# Designing a nanobody against a cyclophilin-like domain

The target is a cyclophilin TM1367-like domain-containing protein from Thermoplasmata.

Target sequence: MDILCDVDGGISLKIRVREDATPTTEALLSALPFEGCASRWGDEVYFGAPFHTLLEEDARADMDVGEVAYWPDGDALALFFGKTPASIDDRPRAYSKCNVVGRMVSDPTILGAVRPGTRIRLSRL

Starting nanobody, numbered sequentially along the chain: QVQLVESGGGSVQAGGSLRLSCAASGVTLSNSNIGWFRQAPGKQREFVAAIRTIRGGPYYADSVKGRFTITRDNAKNTMYLQMDSLKPEDTAVYYCNANNQDSEEEEKNYWGQGTQVTVSS

The two are predicted to dock like this:
């Protein structure tokens, strides 16, 4: 299932939710639509999630470019498009383990233009 | 032009305490995601603690929860890491980190030079 991510300033991209349902993907889909305020952390855009789930068995901190994950410690969704301050190579790395919920189908490098404080809205396609 | 300067590192016996400080100039910590990372010899740099501008915090790595406390003094533009009940596995170089969130500026990520913490058994 694909969901739409609209960022003020004309950025729009699709997120493909992982096919194997998890408590986190179910919570995400049940909460749609919602919005938050973006923050930047290197090549990561994150914003508040209006739900809480626990760490899942396959949670990890090491991410691939284009992955979307939920960070339980802060109830946040993160869109990874490159190096973060936690990275040890060119790949994204989260603060701590996150539950992966999907991947951006669109080119994620467009997120480089997102400034802190920008509104993000997630909705069903 | 931006500087983050750590202090307070040193040697202590297991069970002891240290307080690290990170004084910032050229960046405003109240408008930044702030945190501490550490790197032990032969290991990858790992997250220790953070305070965010959104979803506030504080947040801690599991290995330090209940023992470490991150704080910020906005008037002094300084962040701290209080480290209690120290263990030999806490031995590392500790780095402070600030990532500005001012919407008027390009996002940038700043690191201190690091301070050594050594915990002997």
């Amino acid at each position: 299932m694909d969901i739409l991510c609209d960022v003020d300033g004309g950025i729009s991209l699709k997120i493909r939710v992982r096919e194997d349902a998890t408590p986190t993907t179910e919570a995400l889909l049940s909460a749609l639509p919602f919005e938050g305020c973006a923050s930047r952390w290197g090549d990561e855009v994150y914003f508040g999630a209006p739900f809480h789930t626990l760490l899942e068995e396959d949670a990890r901190a090491d991410m691939d470019v284009g992955e979307v994950a939920y960070w339980p410690d802060g109830d946040a969704l993160a869109l990874f498009f490159g190096k973060t301050p936690a990275s040890i190579d060119d790949r994204p790395r989260a603060y701590s383990k996150c539950n992966v919920v999907g991947r951006m189908v669109s080119d994620p490098t467009i997120l480089g233009a997102v400034r802190p404080g920008t509104r993000i809205r997630l909705s069903r396609l | 032009q931006v500087q983050l300067v750590e202090s307070g590192g040193g040697s202590v016996q297991a069970g002891g305490s240290l307080r690290l400080s990170c004084a910032a100039s050229g960046v405003t910590l109240s408008n930044s995601n702030i945190g501490w990372f550490r790197q032990a010899p032969g290991k990858q740099r790992e997250f220790v603690a953070a305070i965010r501008t959104i979803r506030g915090g504080p947040y801690y790595a599991d290995s330090v929860k209940g023992r470490f406390t991150i704080t910020r003094d906005n008037a002094k533009n300084t962040m701290y890491l209080q480290m209690d009940s120290l263990k030999p596995e806490d031995t590392a170089v500790y780095y402070c980190n600030a990532n500005n969130q001012d919407s008027e500026e390009e996002e940038k990520n700043y690191w201190g030079q690091g301070t050594q913490v050594t915990v002997s058994s």

All structures and outcomes here are computed predictions, untested by experiment.

Round 1. The binder mutations are Tyr59→Trp and Asn109→His. In CDR2, Tyr59 rests against the target's Trp71, Asp73 and Gly74, while Asn109 in CDR3 meets target Pro85. The modelled interaction gets weaker, and the starting design remains the incumbent, or best so far. No reliable pose emerges to implicate either mutation.

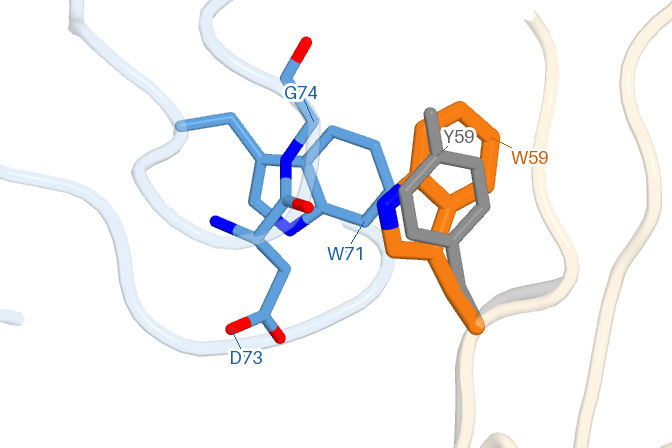
Tyr59→Trp, overlaid on the earlier pose near Trp71, Asp73 and Gly74, with the old side chain gray, the new one orange and target residues blue. Dashes in these pictures mark polar contacts in a single prediction; a bond that most other predictions lack is treated as absent in the text.

Round 2. Ile54→Leu alters a CDR2 residue touching target Cys37. The predicted interaction is about the same, and Ile54 stays. Leucine lies against the target's Tyr46 and Phe47 instead, apparently trading one hydrophobic contact for a comparable one.

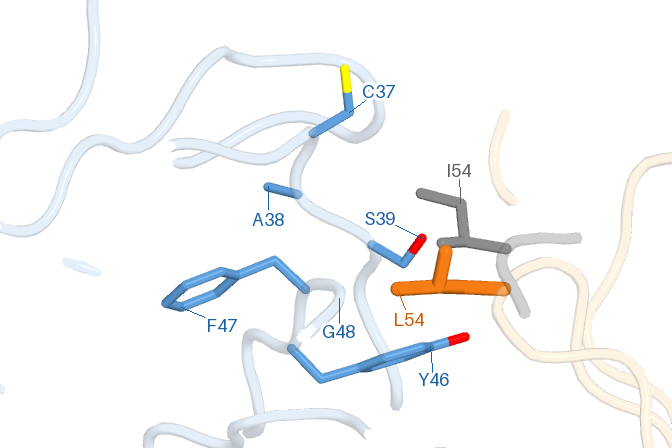
Ile54→Leu with target Cys37, Tyr46 and Phe47.

Round 3. Tyr59→Val comes with Gln101→Val and Glu107→Thr in CDR3. Tyr59 covers the target's Trp71 patch, and Gln101 and Glu107 hydrogen-bond to the target backbone at Arg40 and Gly42, respectively. This variant interacts more weakly in the model and is dropped. Its placement is uncertain, though shorter side chains plausibly fail to reach those partners.

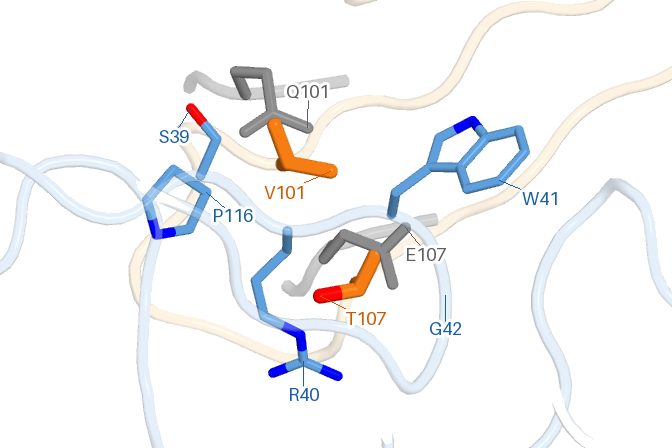
Gln101→Val and Glu107→Thr, overlaid on the earlier pose near target Arg40, Gly42 and Pro116.

Round 4. Arg52→Val shortens a CDR2 side chain lying against the target's Tyr46, Trp71 and Tyr95. Little changes in the modelled interaction, so the incumbent stands. Valine keeps only Tyr95, but binder Ile54 now meets Tyr46, perhaps compensating. Arginine's charge seems dispensable here.

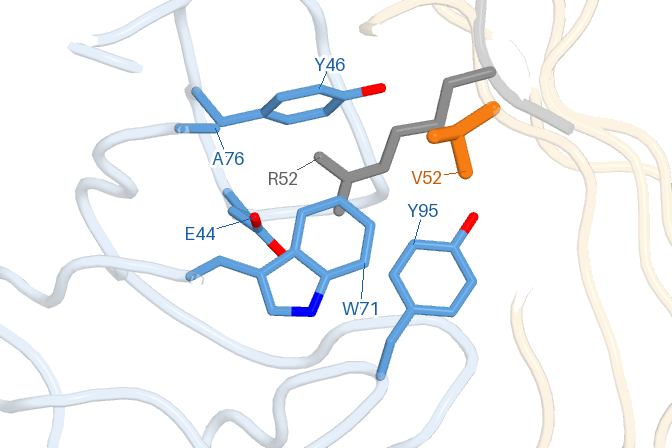
Arg52→Val with target Tyr46, Trp71 and Tyr95.

Round 5. Ser103→Pro changes a CDR3 residue that grazes the target loop at Arg115 and Pro116. The modelled interaction gets stronger, making this the incumbent. The backbone of Pro103 hydrogen-bonds to target Arg115. Proline restricts backbone rotation and may hold CDR3 in a suitable shape.

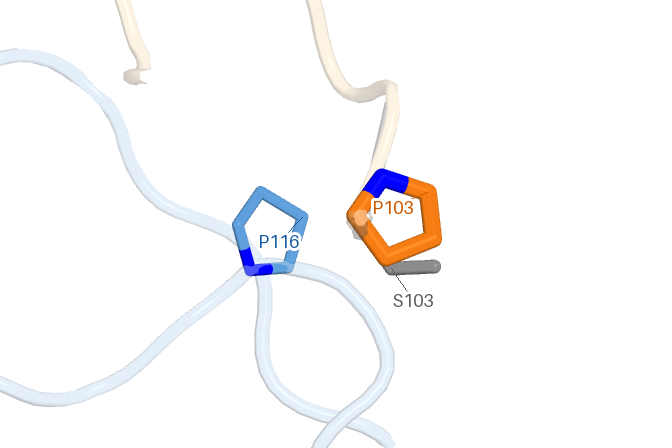
Ser103→Pro beside target Pro116.

Round 6. Ile54→Pro, Asn99→Arg and Pro103→Leu replace residues that contact the target's Cys37, Trp41 and Arg115, respectively. A much weaker predicted interaction rules the set out. With no dependable pose, crowding at position 99 and altered loop shapes are only possibilities.

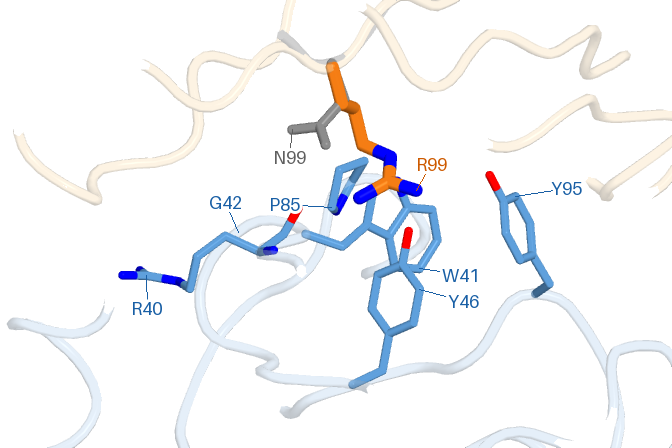
Asn99→Arg, overlaid on the earlier pose near target Trp41, Gly42 and Pro85.

Round 7. The mutations are Arg55→Asn, Asn97→Leu and Pro103→Val. In CDR2, Arg55 touches target Gly48 and bonds to the Ala49 backbone; in CDR3, Asn97 skims target Trp41 and Pro85, and Pro103 bonds to Arg115. The modelled interaction weakens sharply, and the incumbent stays. The variant cannot be placed with confidence, but it shares the loss of proline with round 6.

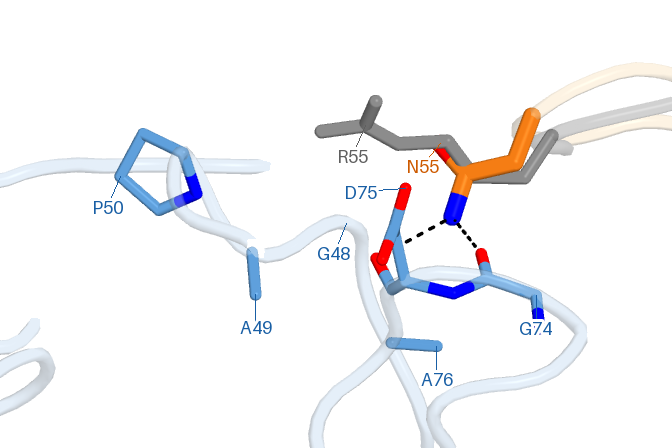
Arg55→Asn with target Gly48, Ala49 and Asp75.

Round 8. Asn33→Asp, Arg52→Phe and Lys108→Tyr span all three CDRs. Asn33 hydrogen-bonds to target Tyr46, Arg52 lies among the target's aromatic rings, and Lys108 has no lasting partner. The predicted interaction becomes much stronger, and all three carry forward. Asp33 keeps the hydrogen bond and adds target Trp41, Phe52 meets Trp41 and Tyr95, and Tyr108 rests on Arg40 and Pro116. Added aromatic packing probably helps, although no mutation can be credited alone.

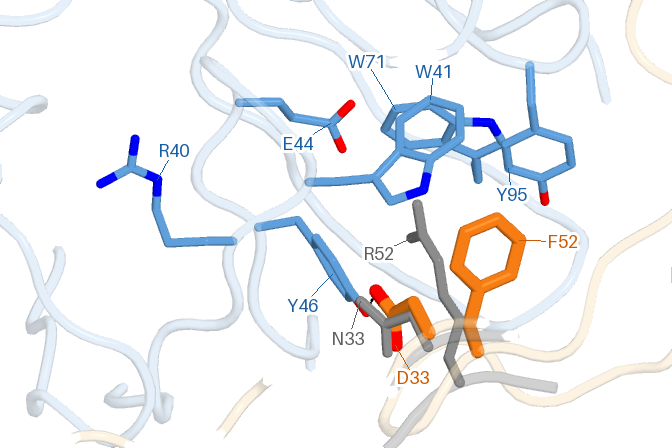
Arg52→Phe and Asn33→Asp with target Trp41, Tyr46 and Tyr95.

Round 9. Phe52→Leu, Arg55→Tyr and Glu106→Leu come together. Phe52 touches target Trp41 and Tyr95, Arg55 now forms a salt bridge with target Glu44, and Glu106 brushes Arg115. The model gives a far weaker interaction, so none is kept. Tyr55 bonds to the target backbone at Cys37 and Gly48, without the salt bridge. Both Leu52 and Asp33 lose target Trp41, a likely cost.

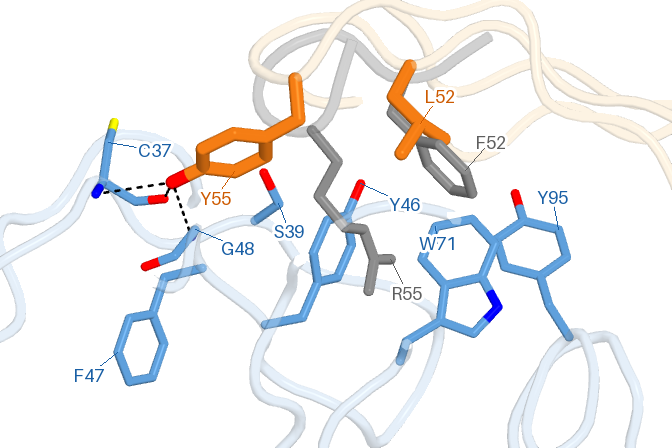
Arg55→Tyr and Phe52→Leu near target Cys37, Gly48, Trp71 and Tyr95, with the old binder overlaid on the new pose.

Round 10. Tyr59→Asn accompanies Asn99→Tyr. Tyr59 bonds to the backbone of target Asp73, while Asn99 touches target Trp41 and bonds to the Gly42 backbone. The modelled interaction is much weaker, and the pair is discarded. Asn59 bonds to target Tyr95 but loses Asp73, and binder Arg55 loses its salt bridge. Tyr99 keeps its bond and adds target Arg40 and Pro85, so broader contact need not mean a better fit.

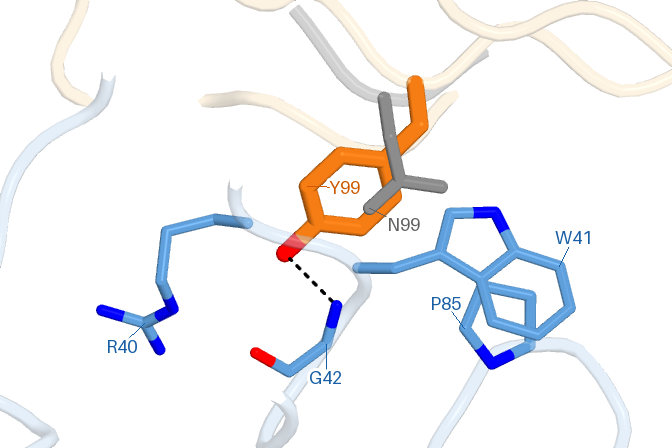
Asn99→Tyr with target Arg40, Trp41, Gly42 and Pro85.

Round 11. Asp33→Ala, Phe52→Leu and Asn109→Trp replace two partners of target Trp41 and a residue grazing target Gly42 and Pro85. Again the incumbent holds, as the predicted interaction weakens greatly. Ala33 cannot hydrogen-bond to target Tyr46, and Leu52 leaves Trp41 for Trp71. These losses seem to outweigh Trp109's closer contact with Gly42 and Pro85.

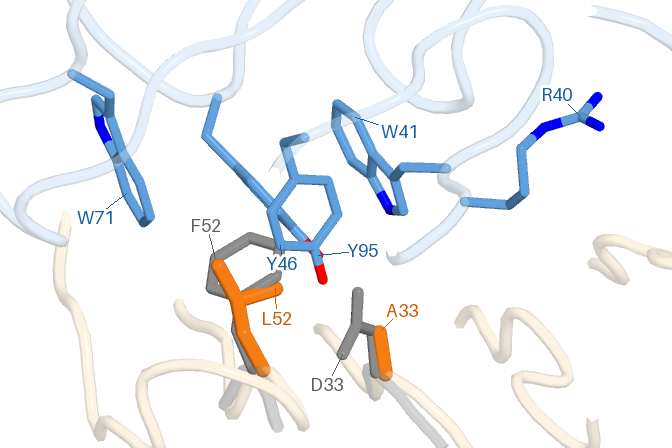
Phe52→Leu and Asp33→Ala with target Trp41, Tyr46, Trp71 and Tyr95.

Round 12. Ile54→Leu is paired with Glu105→Ala. Ile54 now touches target Tyr46, and Glu105 in CDR3 only skims target Arg115. A stronger modelled interaction makes this the incumbent. Leu54 merely brushes target Ser39, but Ala105's backbone bonds to Arg115, Phe52 gains Trp71, and Arg55 trades its salt bridge for bonds to the target's Gly74 and Asp75 backbone. Leucine was neutral in round 2, which hints at alanine's role, though the background differs.

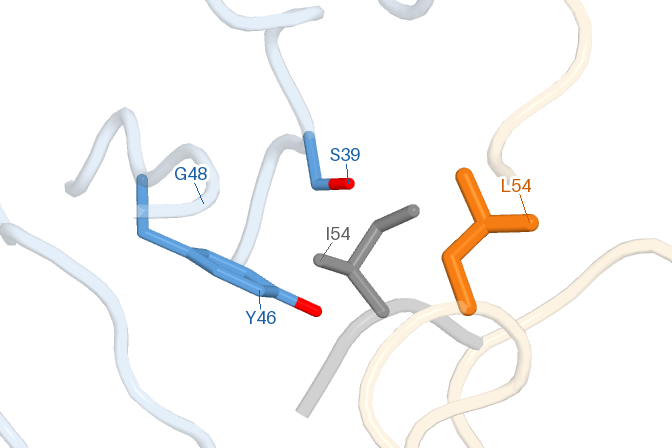
Ile54→Leu with target Ser39, Tyr46 and Gly48.

Round 13. The mutations are Phe52→Val, Asp102→Leu and Pro103→Trp. Phe52 spans target Trp41, Trp71 and Tyr95, Asp102 grazes Pro116, and Pro103 bonds to Arg115. The predicted interaction gets far weaker, and all three are rejected. Leu102 adds little, and Trp103 keeps the backbone bond. Val52 loses Trp41, however, and binder Asn99 loses its Gly42 bond, perhaps because CDR3 is less constrained.

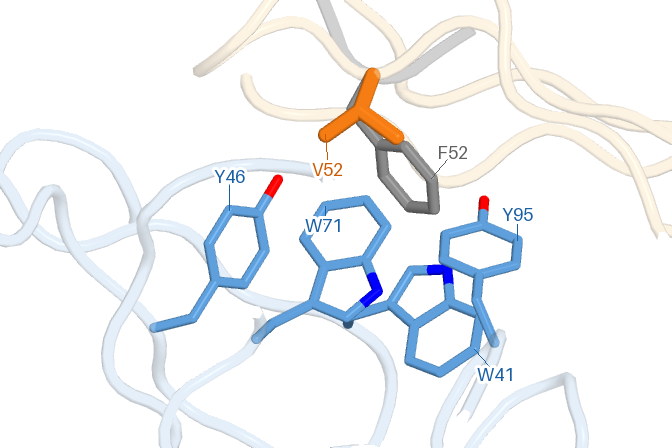
Phe52→Val with target Trp41, Tyr46, Trp71 and Tyr95.

Round 14. Arg55→Lys, Gly56→Asn and Gly57→Ser alter consecutive CDR2 positions. Arg55 lies on target Tyr46 and Trp71 and bonds to Gly74 and Asp75, while neither glycine makes steady contact. The modelled interaction holds roughly level, leaving the incumbent in place. Lys55 forms a salt bridge with target Asp75, possibly an even exchange, and its two new neighbors stay unengaged.

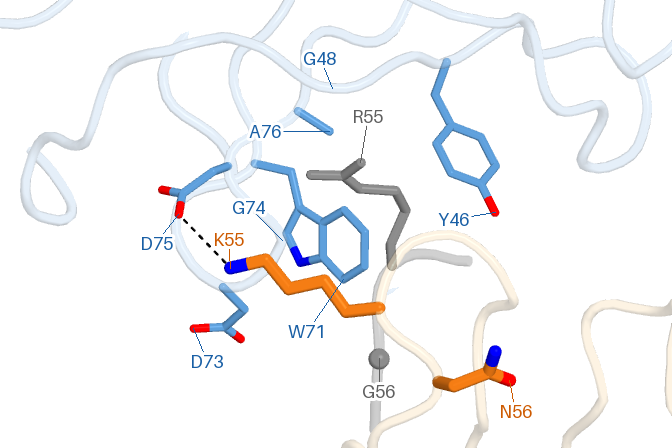
Arg55→Lys and Gly56→Asn near target Trp71, Gly74 and Asp75.

Round 15. Asp33→Trp, Asn99→Leu and Asp102→His replace residues that bond to target Tyr46, bond to Gly42 and brush Pro116, respectively. The set is abandoned because the modelled interaction is much weaker. No trustworthy pose results, but the space around target Trp41 may suit small polar side chains better.

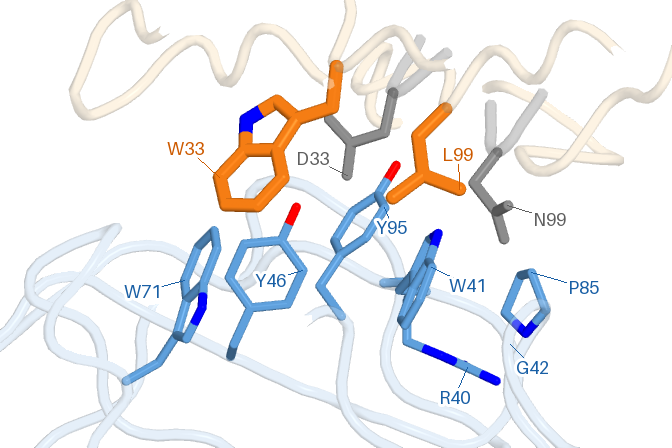
Asp33→Trp and Asn99→Leu with target Trp41, Gly42 and Tyr46.

Round 16. Arg55→Gly removes the side chain lying on target Tyr46 and Trp71, and Tyr108→Arg replaces the ring on target Arg40 and Pro116. The predicted interaction hardly changes, and the incumbent remains. Gly55 makes only glancing contact, while binder Leu54 takes up Tyr46. Arg108 preserves the packing, despite like charges on target Arg40 and Arg115. Both positions appear tolerant, unless their effects cancel.

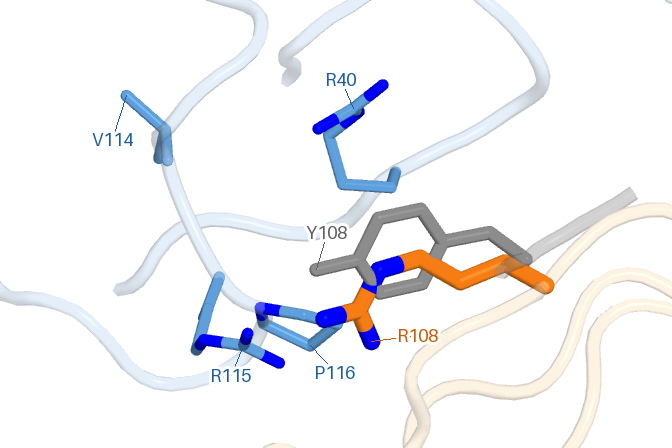
Tyr108→Arg with target Arg40, Arg115 and Pro116.

Round 17. Phe52→Tyr joins Gln101→Asn and Asp102→Arg. Phe52 sits among the target's rings, Gln101 touches target Ser39 and bonds to the Arg40 backbone, and Asp102 skims Pro116. The modelled interaction weakens greatly, so the mutations are dropped. Without a credible pose, the added hydroxyl, shorter amide and reversed charge all remain suspects.

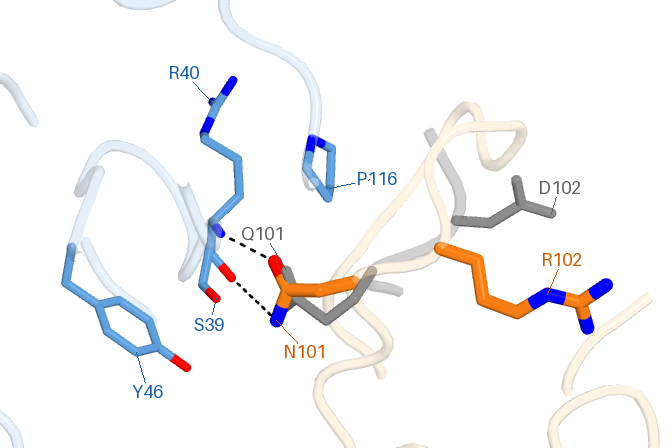
Gln101→Asn and Asp102→Arg with target Ser39, Arg40 and Pro116.

The best design comes from round 12 and carries Asn33→Asp, Arg52→Phe, Ile54→Leu, Ser103→Pro, Glu105→Ala and Lys108→Tyr. Its pose is confidently modelled, with a predicted interaction much stronger than at the start.

Final sequence: QVQLVESGGGSVQAGGSLRLSCAASGVTLSNSDIGWFRQAPGKQREFVAAIFTLRGGPYYADSVKGRFTITRDNAKNTMYLQMDSLKPEDTAVYYCNANNQDPEAEEYNYWGQGTQVTVSS

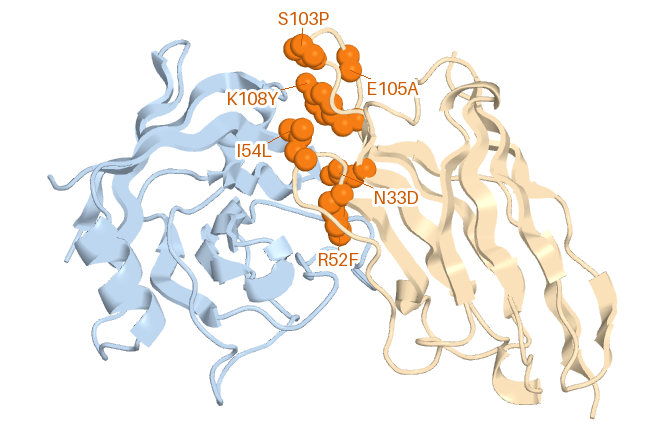
The final complex, with the target pale blue, the binder pale orange and side chains that differ from the start as orange spheres.

The predictions favor covering the target's Trp41, Trp71 and Tyr95 with binder Phe52, with Tyr59 reaching Asp73. Around this aromatic core they favor polar side chains: binder Asp33 for target Tyr46, and Asn99 and Gln101 for the backbone at Gly42 and Arg40. The target's Arg115 loop suits backbone hydrogen bonds from Pro103 and Ala105, with a long or aromatic residue at 108 against Pro116. Binder framework residues Phe37, Gln44, Arg45, Phe47 and Trp111, never varied, meet the target's Pro85–Ile88 stretch and Tyr95. Binder positions 54 to 57 accept some variety.

The predictions argue against replacing Phe52, Tyr59 or Pro103, putting nonpolar residues at 33, or adding bulk at 99. Those changes always came with others, so each warning is an inference. Only Ser103→Pro strengthens the modelled interaction as a lone mutation.